# Side-chain changes in a minibinder against a Clostridium acyltransferase

The target is a putative acyltransferase from Clostridium, or possibly one domain of it. Its binding site combines strands, loops and helices.

Target sequence: MASYKYLYINNDSGLYKEVVELRYRIFFKPFNCSMDMVFDNLEGESIHLVCCHNNIVAAGYARLNIIDKTAQISQVVVKEEYRKKGIGSELIRELTDKSRESGMKKIILNAKIEIVNLYRSLGYETVGQEFPSIKTGLSHIRMEKII

Starting binder: REFTDEDIEKVVKQSDLGEFVIELKTKIFKGKGVSPEDIKERAYSILKKYLKYVIKEEGEEAAYNVPISQLERDMLPV

Computed backbone of the complex, before any changes:
Amino acid sequence: MASYKYLYINNDSGLYKEVVELRYRIFFKPFNCSMDMVFDNLEGESIHLVCCHNNIVAAGYARLNIIDKTAQISQVVVKEEYRKKGIGSELIRELTDKSRESGMKKIILNAKIEIVNLYRSLGYETVGQEFPSIKTGLSHIRMEKII
Amino acid sequence: REFTDEDIEKVVKQSDLGEFVIELKTKIFKGKGVSPEDIKERAYSILKKYLKYVIKEEGEEAAYNVPISQLERDMLPV
């Protein structure tokens, strides 16, 4: 059986560099951003969750921030060869549990329009209207889940 | 008095938020052959659309008071 572990890491972890490169490749490299664009003002307070395969490979990542008693999930990525194995869904479930343990009653995220149905299947609902990503111009919509 | 496109343009052109978006777009388009004036125009255009969204969600007064941290959070996709 494949060995997948879900680990909370900090920036001292040997896996942190690997997940930073994964985040860059998926979210920033297609728009020709520099590597330092991976890091925003939220990074220092972020909770980092990694799906680790065989204790070696960062197969997936998601980030959680708690801001003014609202939890926000961002930068959900699964490495290309690990997709369609339920890793993305499990990352979201783990961060949902973490948010609930922290006393949060609501989780928000901003989804590209084409993946809204994925997050609906995880219990999220759209809130408000579409807005453009400042970085890419692609249409997004806020989604929330009551927990 | 109604909140107009001119009011939005003032917020865009005279705020830390506008400067932040110009800097962000400059980094994105570095080395892409896009002129500084075109970068500025793109930054203002997208921020204007974002502020219209803020107005619809939070009201006109909110558009004057959008902190950079709010914009940063709203541009964080999954």

Helices 2 and 3 of the 78-residue binder flank the target's Gln129–Lys135 stretch, while helix 5 and the C-terminal tail lie along target Gln72–Val76 and Ile108–Ala111. All structures and outcomes here come from computation rather than experiment. Each round changes binder residues in the best design so far, called the template.

## Round 1: Lys56→Met/Glu57→His

In helix 3, Lys56 grazes target Gln129 and Glu57 hydrogen-bonds to that residue's backbone. The changes are predicted to compromise binding. No reliable pose emerges, and loss of the hydrogen bond may contribute.

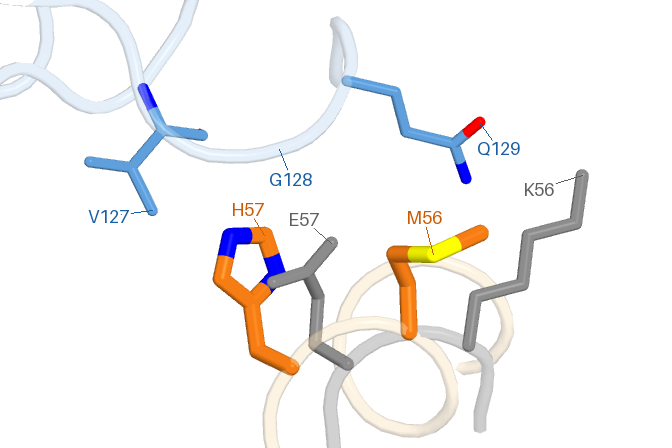
Lys56→Met/Glu57→His near target Gly128 and Gln129, with old side chains gray, new ones orange and target residues blue. Here and below, any dashes link polar atoms that lie close in one sampled model; the text goes by what most predictions agree on, which may be fewer bonds.

## Round 2: Ile28→Val/Glu57→Gln/Asp74→Gln

Ile28, in helix 2, rests against target Lys135; Glu57 bonds to target Gln129; and Asp74, in helix 5, pairs with target Arg142. The combination is predicted to be detrimental. Its placement is uncertain, perhaps because it removes a salt bridge and trims a packing side chain.

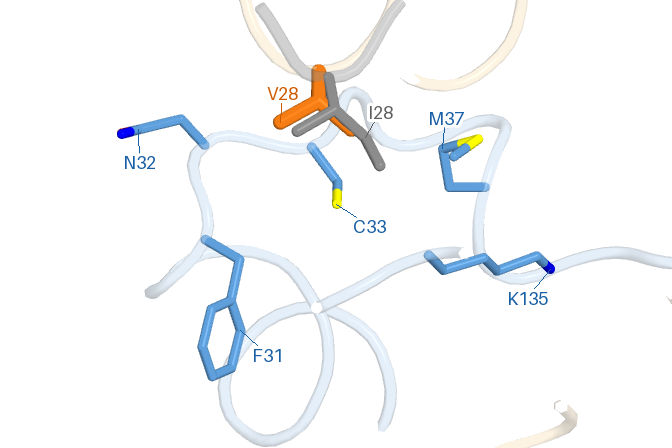
Ile28→Val near target Cys33, Met37 and Lys135.

## Round 3: Leu76→Phe/Pro77→Glu

These tail residues make backbone hydrogen bonds to target Asn110 and Gln75, respectively. With both changes applied, predicted binding is enhanced, and they enter the template. The backbone bonds persist, Phe76 lies against target Asp40 and Leu42, and Glu77 hydrogen-bonds to target Ser133 and His140. Both side chains seem to reach unused surface, although their contributions cannot be separated.

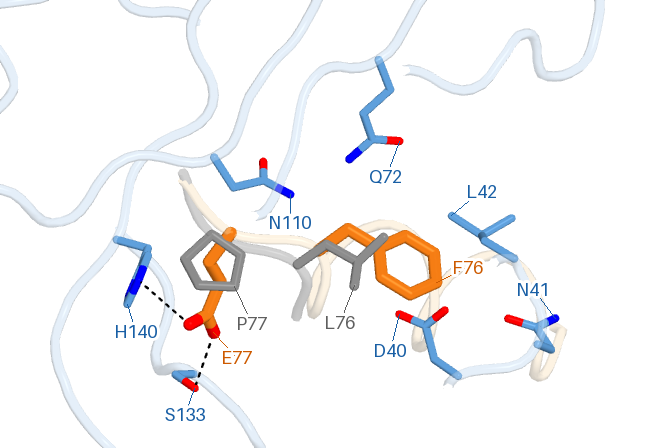
Leu76→Phe/Pro77→Glu with target Asp40, Leu42, Ser133 and His140.

## Round 4: Lys30→Leu/Lys32→Arg

In the loop after helix 2, Lys30 has no persistent partner and Lys32 touches target Asn32. The changes make the binder bind far worse in the prediction. The complex is poorly defined, and these sparse contacts do not explain why.

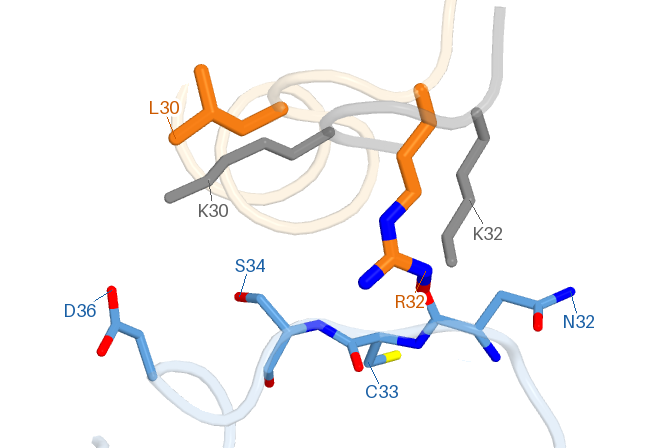
Lys30→Leu/Lys32→Arg near target Asn32 and Asp36.

## Round 5: Val66→Tyr

Val66 is a loop residue without lasting target contact. In the model, tyrosine appears to boost binding, and it is carried forward. Tyr66 also makes no lasting contact, but Glu77 gains a salt bridge to target Lys135 while Met75 leaves target Ile134. The effect is presumably indirect.

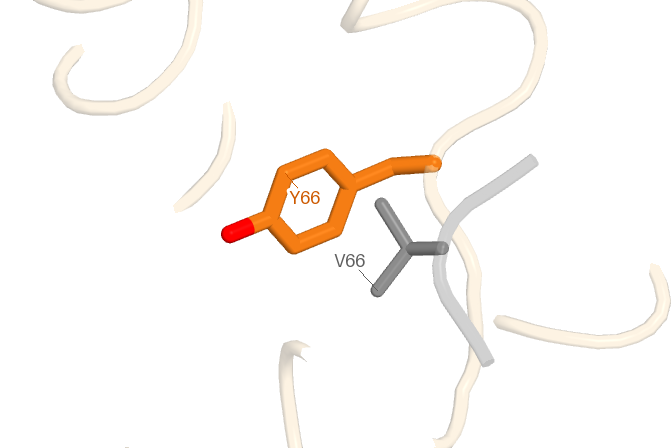
Val66→Tyr, with no target residue close enough to draw.

## Round 6: Lys25→Tyr/Tyr66→Gln/Phe76→Leu

Lys25, in helix 2, bonds to the backbone of target Ile134 and Lys135. Tyr66 is off the interface, and Phe76 contacts target Asp40, Leu42 and Gln72. The set is predicted to be roughly neutral, so the template stands. Tyr25 still bonds to Ile134 and Leu76 still meets Leu42 and Gln72, suggesting workable substitutes.

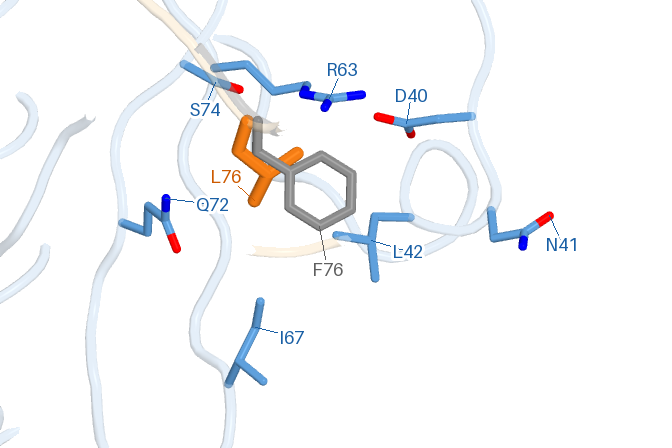
Phe76→Leu with target Asp40, Leu42 and Gln72.

## Round 7: Lys56→Leu/Glu57→Asp/Val78→Thr

Lys56 and Glu57 engage target Gln129, while the terminal Val78 occupies a largely hydrophobic pocket including target Ile73, Val76, Leu109, Ala111 and Tyr119. With these changes, modelled binding is greatly reduced. Leu56 and Asp57 only brush Gln129, and Thr78 loses Ile73 and Ala111 despite adding hydrogen bonds. Shorter reach and a hydroxyl in the pocket could both contribute.

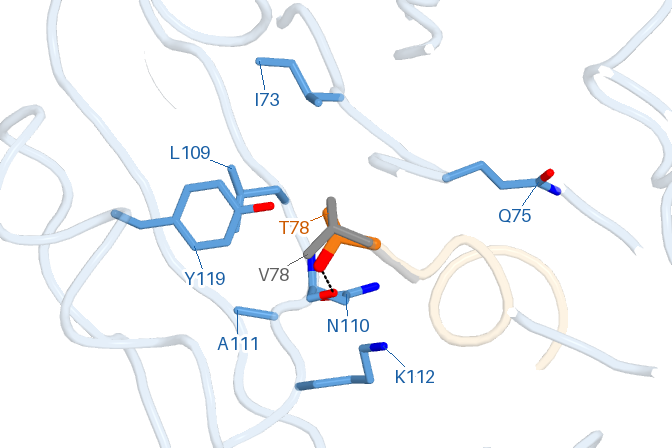
Val78→Thr with target Ile73, Leu109, Ala111 and Tyr119.

## Round 8: Ile28→Ser/Arg73→Gln/Val78→Gln

Ile28 contacts target Cys33, Met37 and Lys135, the backbone of Arg73 in helix 5 bonds to target Gln72 and Asn110, and Val78 fills its pocket. These changes give a much weaker predicted binder. No dependable pose results, possibly because serine offers little packing and glutamine is too long and polar for the pocket.

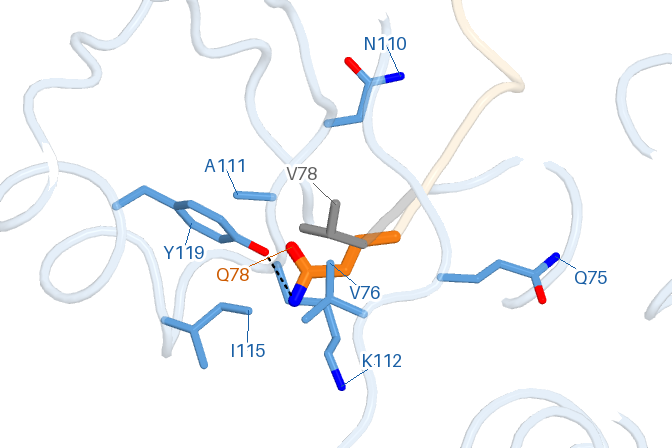
Val78→Gln near target Val76, Ala111 and Tyr119.

## Round 9: Arg73→Tyr/Phe76→Lys

Both original residues bond through their backbones to target Gln72 and Asn110. The pair appears to compromise computed binding severely. Tyr73 meets target Ile108 and Lys76 forms a salt bridge with target Asp40, but both backbone bonds to Gln72 disappear, as do the links from Glu72 to target Asn41 and Glu77 to target Lys135. The new contacts seemingly cannot offset these losses.

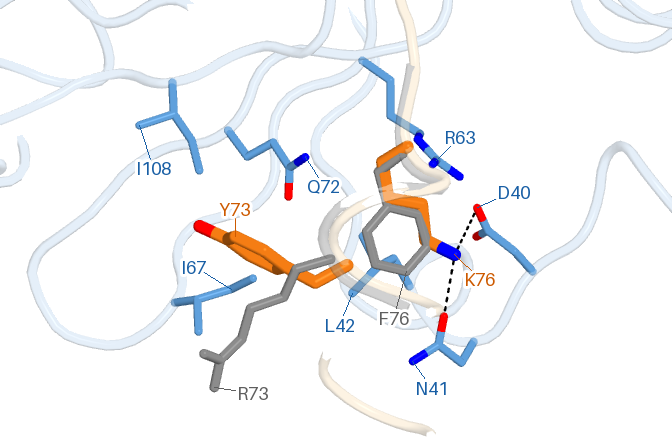
Arg73→Tyr/Phe76→Lys with target Asp40, Gln72 and Ile108.

## Round 10: Tyr53→Met/Glu77→Trp

Tyr53, in helix 3, covers target Gln129–Phe131, and Glu77 engages target Ser133, Lys135 and His140. The changes are predicted to be highly detrimental. The binder has no settled position, plausibly because methionine lacks a flat ring and tryptophan cannot replace a carboxylate.

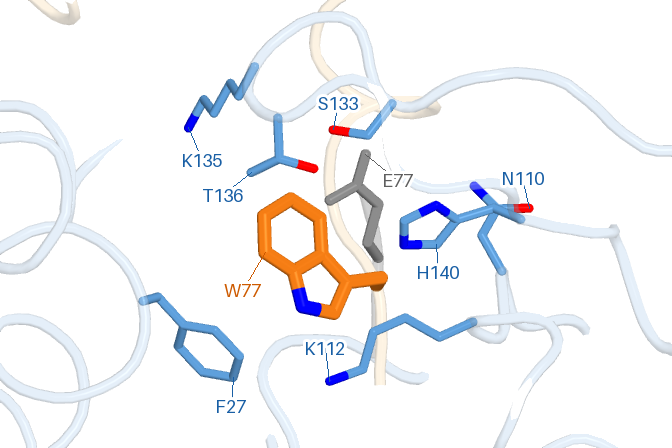
Glu77→Trp near target Ser133, Lys135 and His140.

## Round 11: Lys30→Tyr/Lys49→Tyr/Tyr53→Trp

In this template Lys30 pairs with target Asp36, while in helix 3 Lys49 skims target Pro132 and Tyr53 covers target Gln129–Phe131. With these changes, expected binding falls steeply. The pose is unreliable; the lost charge pair and the added aromatic bulk are both possible causes.

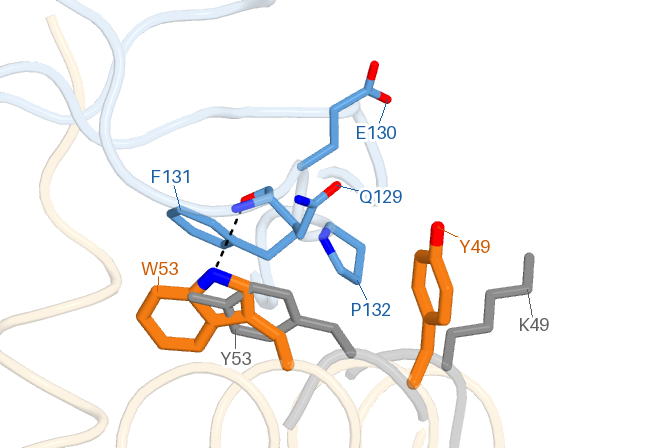
Lys49→Tyr/Tyr53→Trp beside target Gln129–Pro132.

## Round 12: Glu72→Arg

Glu72, in helix 5, hydrogen-bonds to target Asn41. This change alone makes predicted binding far worse. No credible pose remains. Arginine cannot accept a hydrogen bond as glutamate does, and its positive charge beside the binder's Arg73 may also be unfavorable.

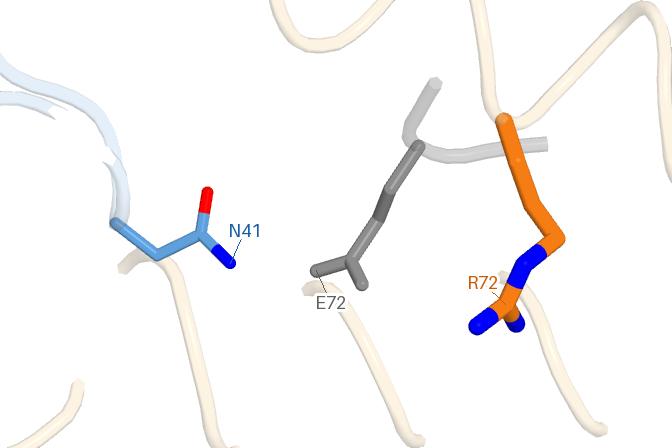
Glu72→Arg near target Asn41.

## Round 13: Lys25→Thr/Asp74→Asn

Lys25 bonds to the backbone of target Ile134 and Lys135, and Asp74 here lies against target Phe131. The pair appears about neutral in the model and is not retained. Asn74 keeps the Phe131 contact, while Thr25 disengages. New contacts from the binder's Lys27 to target Asp36 and Phe39 may compensate.

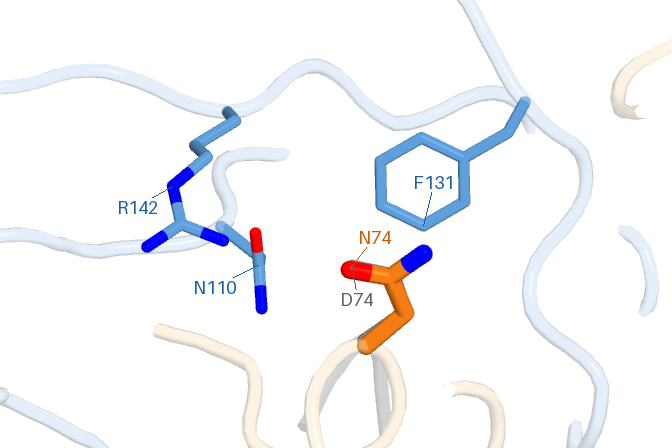
Asp74→Asn with target Asn110, Phe131 and Arg142.

## Round 14: Asp16→Lys

Asp16, in helix 2, has no stable target contact. Reversing its charge is predicted to be essentially neutral, and the template stays. Lys16 likewise finds no partner, consistent with a position outside the interface.

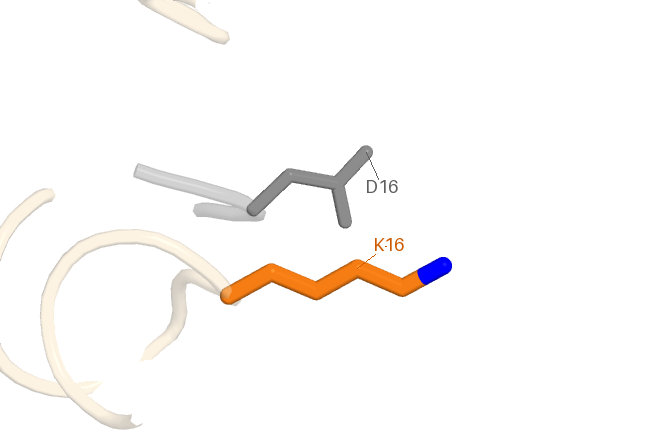
Asp16→Lys, with no target residue near enough to show.

## Round 15: Tyr50→Glu/Val78→Lys

Tyr50, in helix 3, presses against target Ile134, and Val78 sits in its pocket. With both replaced, computed binding is sharply reduced. The model cannot place the binder reliably, probably because charges now face nonpolar surfaces.

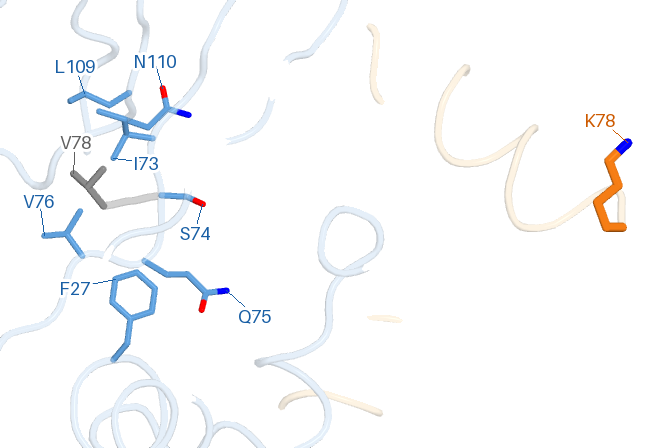
Val78→Lys laid onto the template's pose, near target Ile73, Val76 and Leu109.

## Round 16: Tyr53→Trp

Tyr53 lies across target Gln129–Phe131. Tryptophan alone makes the binder bind worse in the prediction. It bonds to the backbone of target Gln129 and Glu130, but Leu24 loses target Ile134 and Glu77 loses its salt bridge to target Lys135. The larger ring may shift the binder.

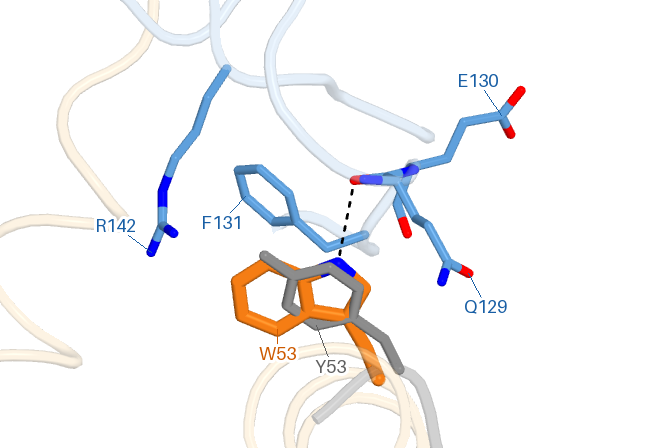
Tyr53→Trp with target Gln129, Glu130 and Phe131.

## Round 17: Leu47→Arg/Glu77→Met

Leu47, in helix 3, makes marginal contact with target Ile134, while Glu77 bonds to target Ser133 and Lys135. The changes are predicted to compromise binding heavily. The pose is unresolved. As in round 10, losing the carboxylate is a plausible cause, though Arg47 could also disturb packing.

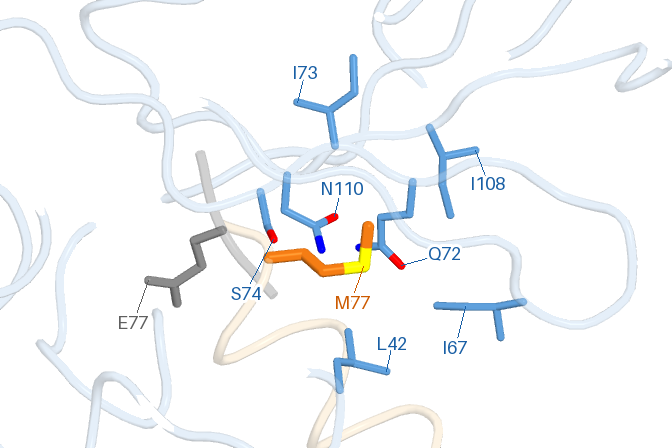
Glu77→Met laid onto the template's pose, with target Gln72, Ser74 and Asn110.

## Round 18: Ile28→Gln/Lys48→Arg/Phe76→Arg

Ile28 contacts target Cys33, Met37 and Lys135; Lys48, in helix 3, has no regular partner; and Phe76 meets target Asp40, Leu42 and Gln72. The set is predicted to be strongly beneficial and becomes the template. Gln28 keeps isoleucine's packing and adds hydrogen bonds to the backbone of target Ser34 and Lys135. Arg76 retains Leu42 and its backbone bonds, adding a side-chain bond to Gln72, while Arg48 stays unengaged. Long side chains that both pack and hydrogen-bond may explain the gain, but no change is isolated.

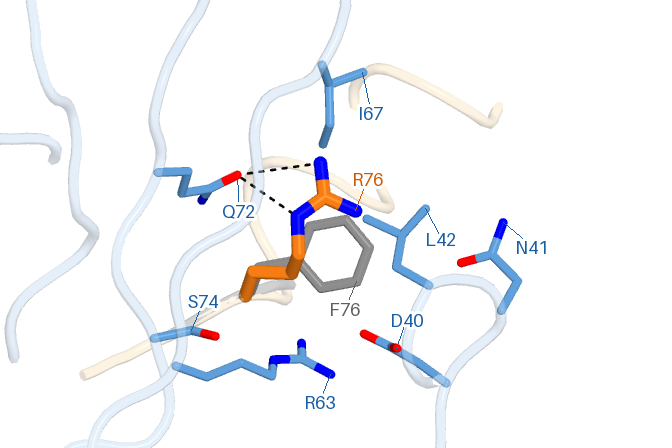
Phe76→Arg with target Leu42 and Gln72.

## The final design

The round 18 design is the best overall, with a confidently modelled interface and far better predicted binding than the start. It carries Ile28→Gln/Lys48→Arg/Val66→Tyr/Leu76→Arg/Pro77→Glu.

Final binder: REFTDEDIEKVVKQSDLGEFVIELKTKQFKGKGVSPEDIKERAYSILRKYLKYVIKEEGEEAAYNYPISQLERDMREV

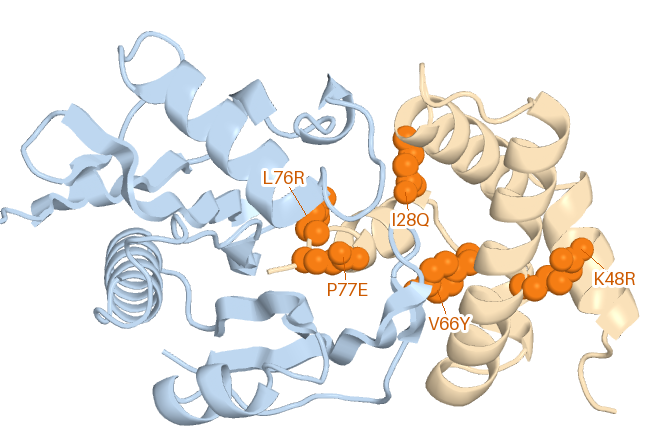
The final complex, with the target pale blue, the binder pale orange and side chains that differ from the start as orange spheres.

## What the target wants

The predictions favor a binder tail whose backbone hydrogen-bonds to target Gln72, Gln75 and Asn110. They favor compact, nonpolar Val78 in the pocket, Glu77 toward target Ser133 and Lys135, and Arg76 against target Leu42 and Gln72, although phenylalanine and leucine also serve there.

Elsewhere, the favored binder surrounds target Ile134 with hydrophobic Leu24, Ile46, Tyr50, Leu71 and Met75. It lays Tyr53 over target Phe131 and offers Glu57 to target Gln129, Glu72 near target Asn41, Lys30 to target Asp36, and Gln28 between target Met37 and Lys135. Binder positions 16, 25 and 74 appear more tolerant.

The predictions most directly disfavor arginine at binder position 72 and tryptophan at 53. Evidence from combined changes also argues against polar or charged residues at 78, nonpolar residues at 77, shorter side chains at 28, and replacing Lys30 or Glu57.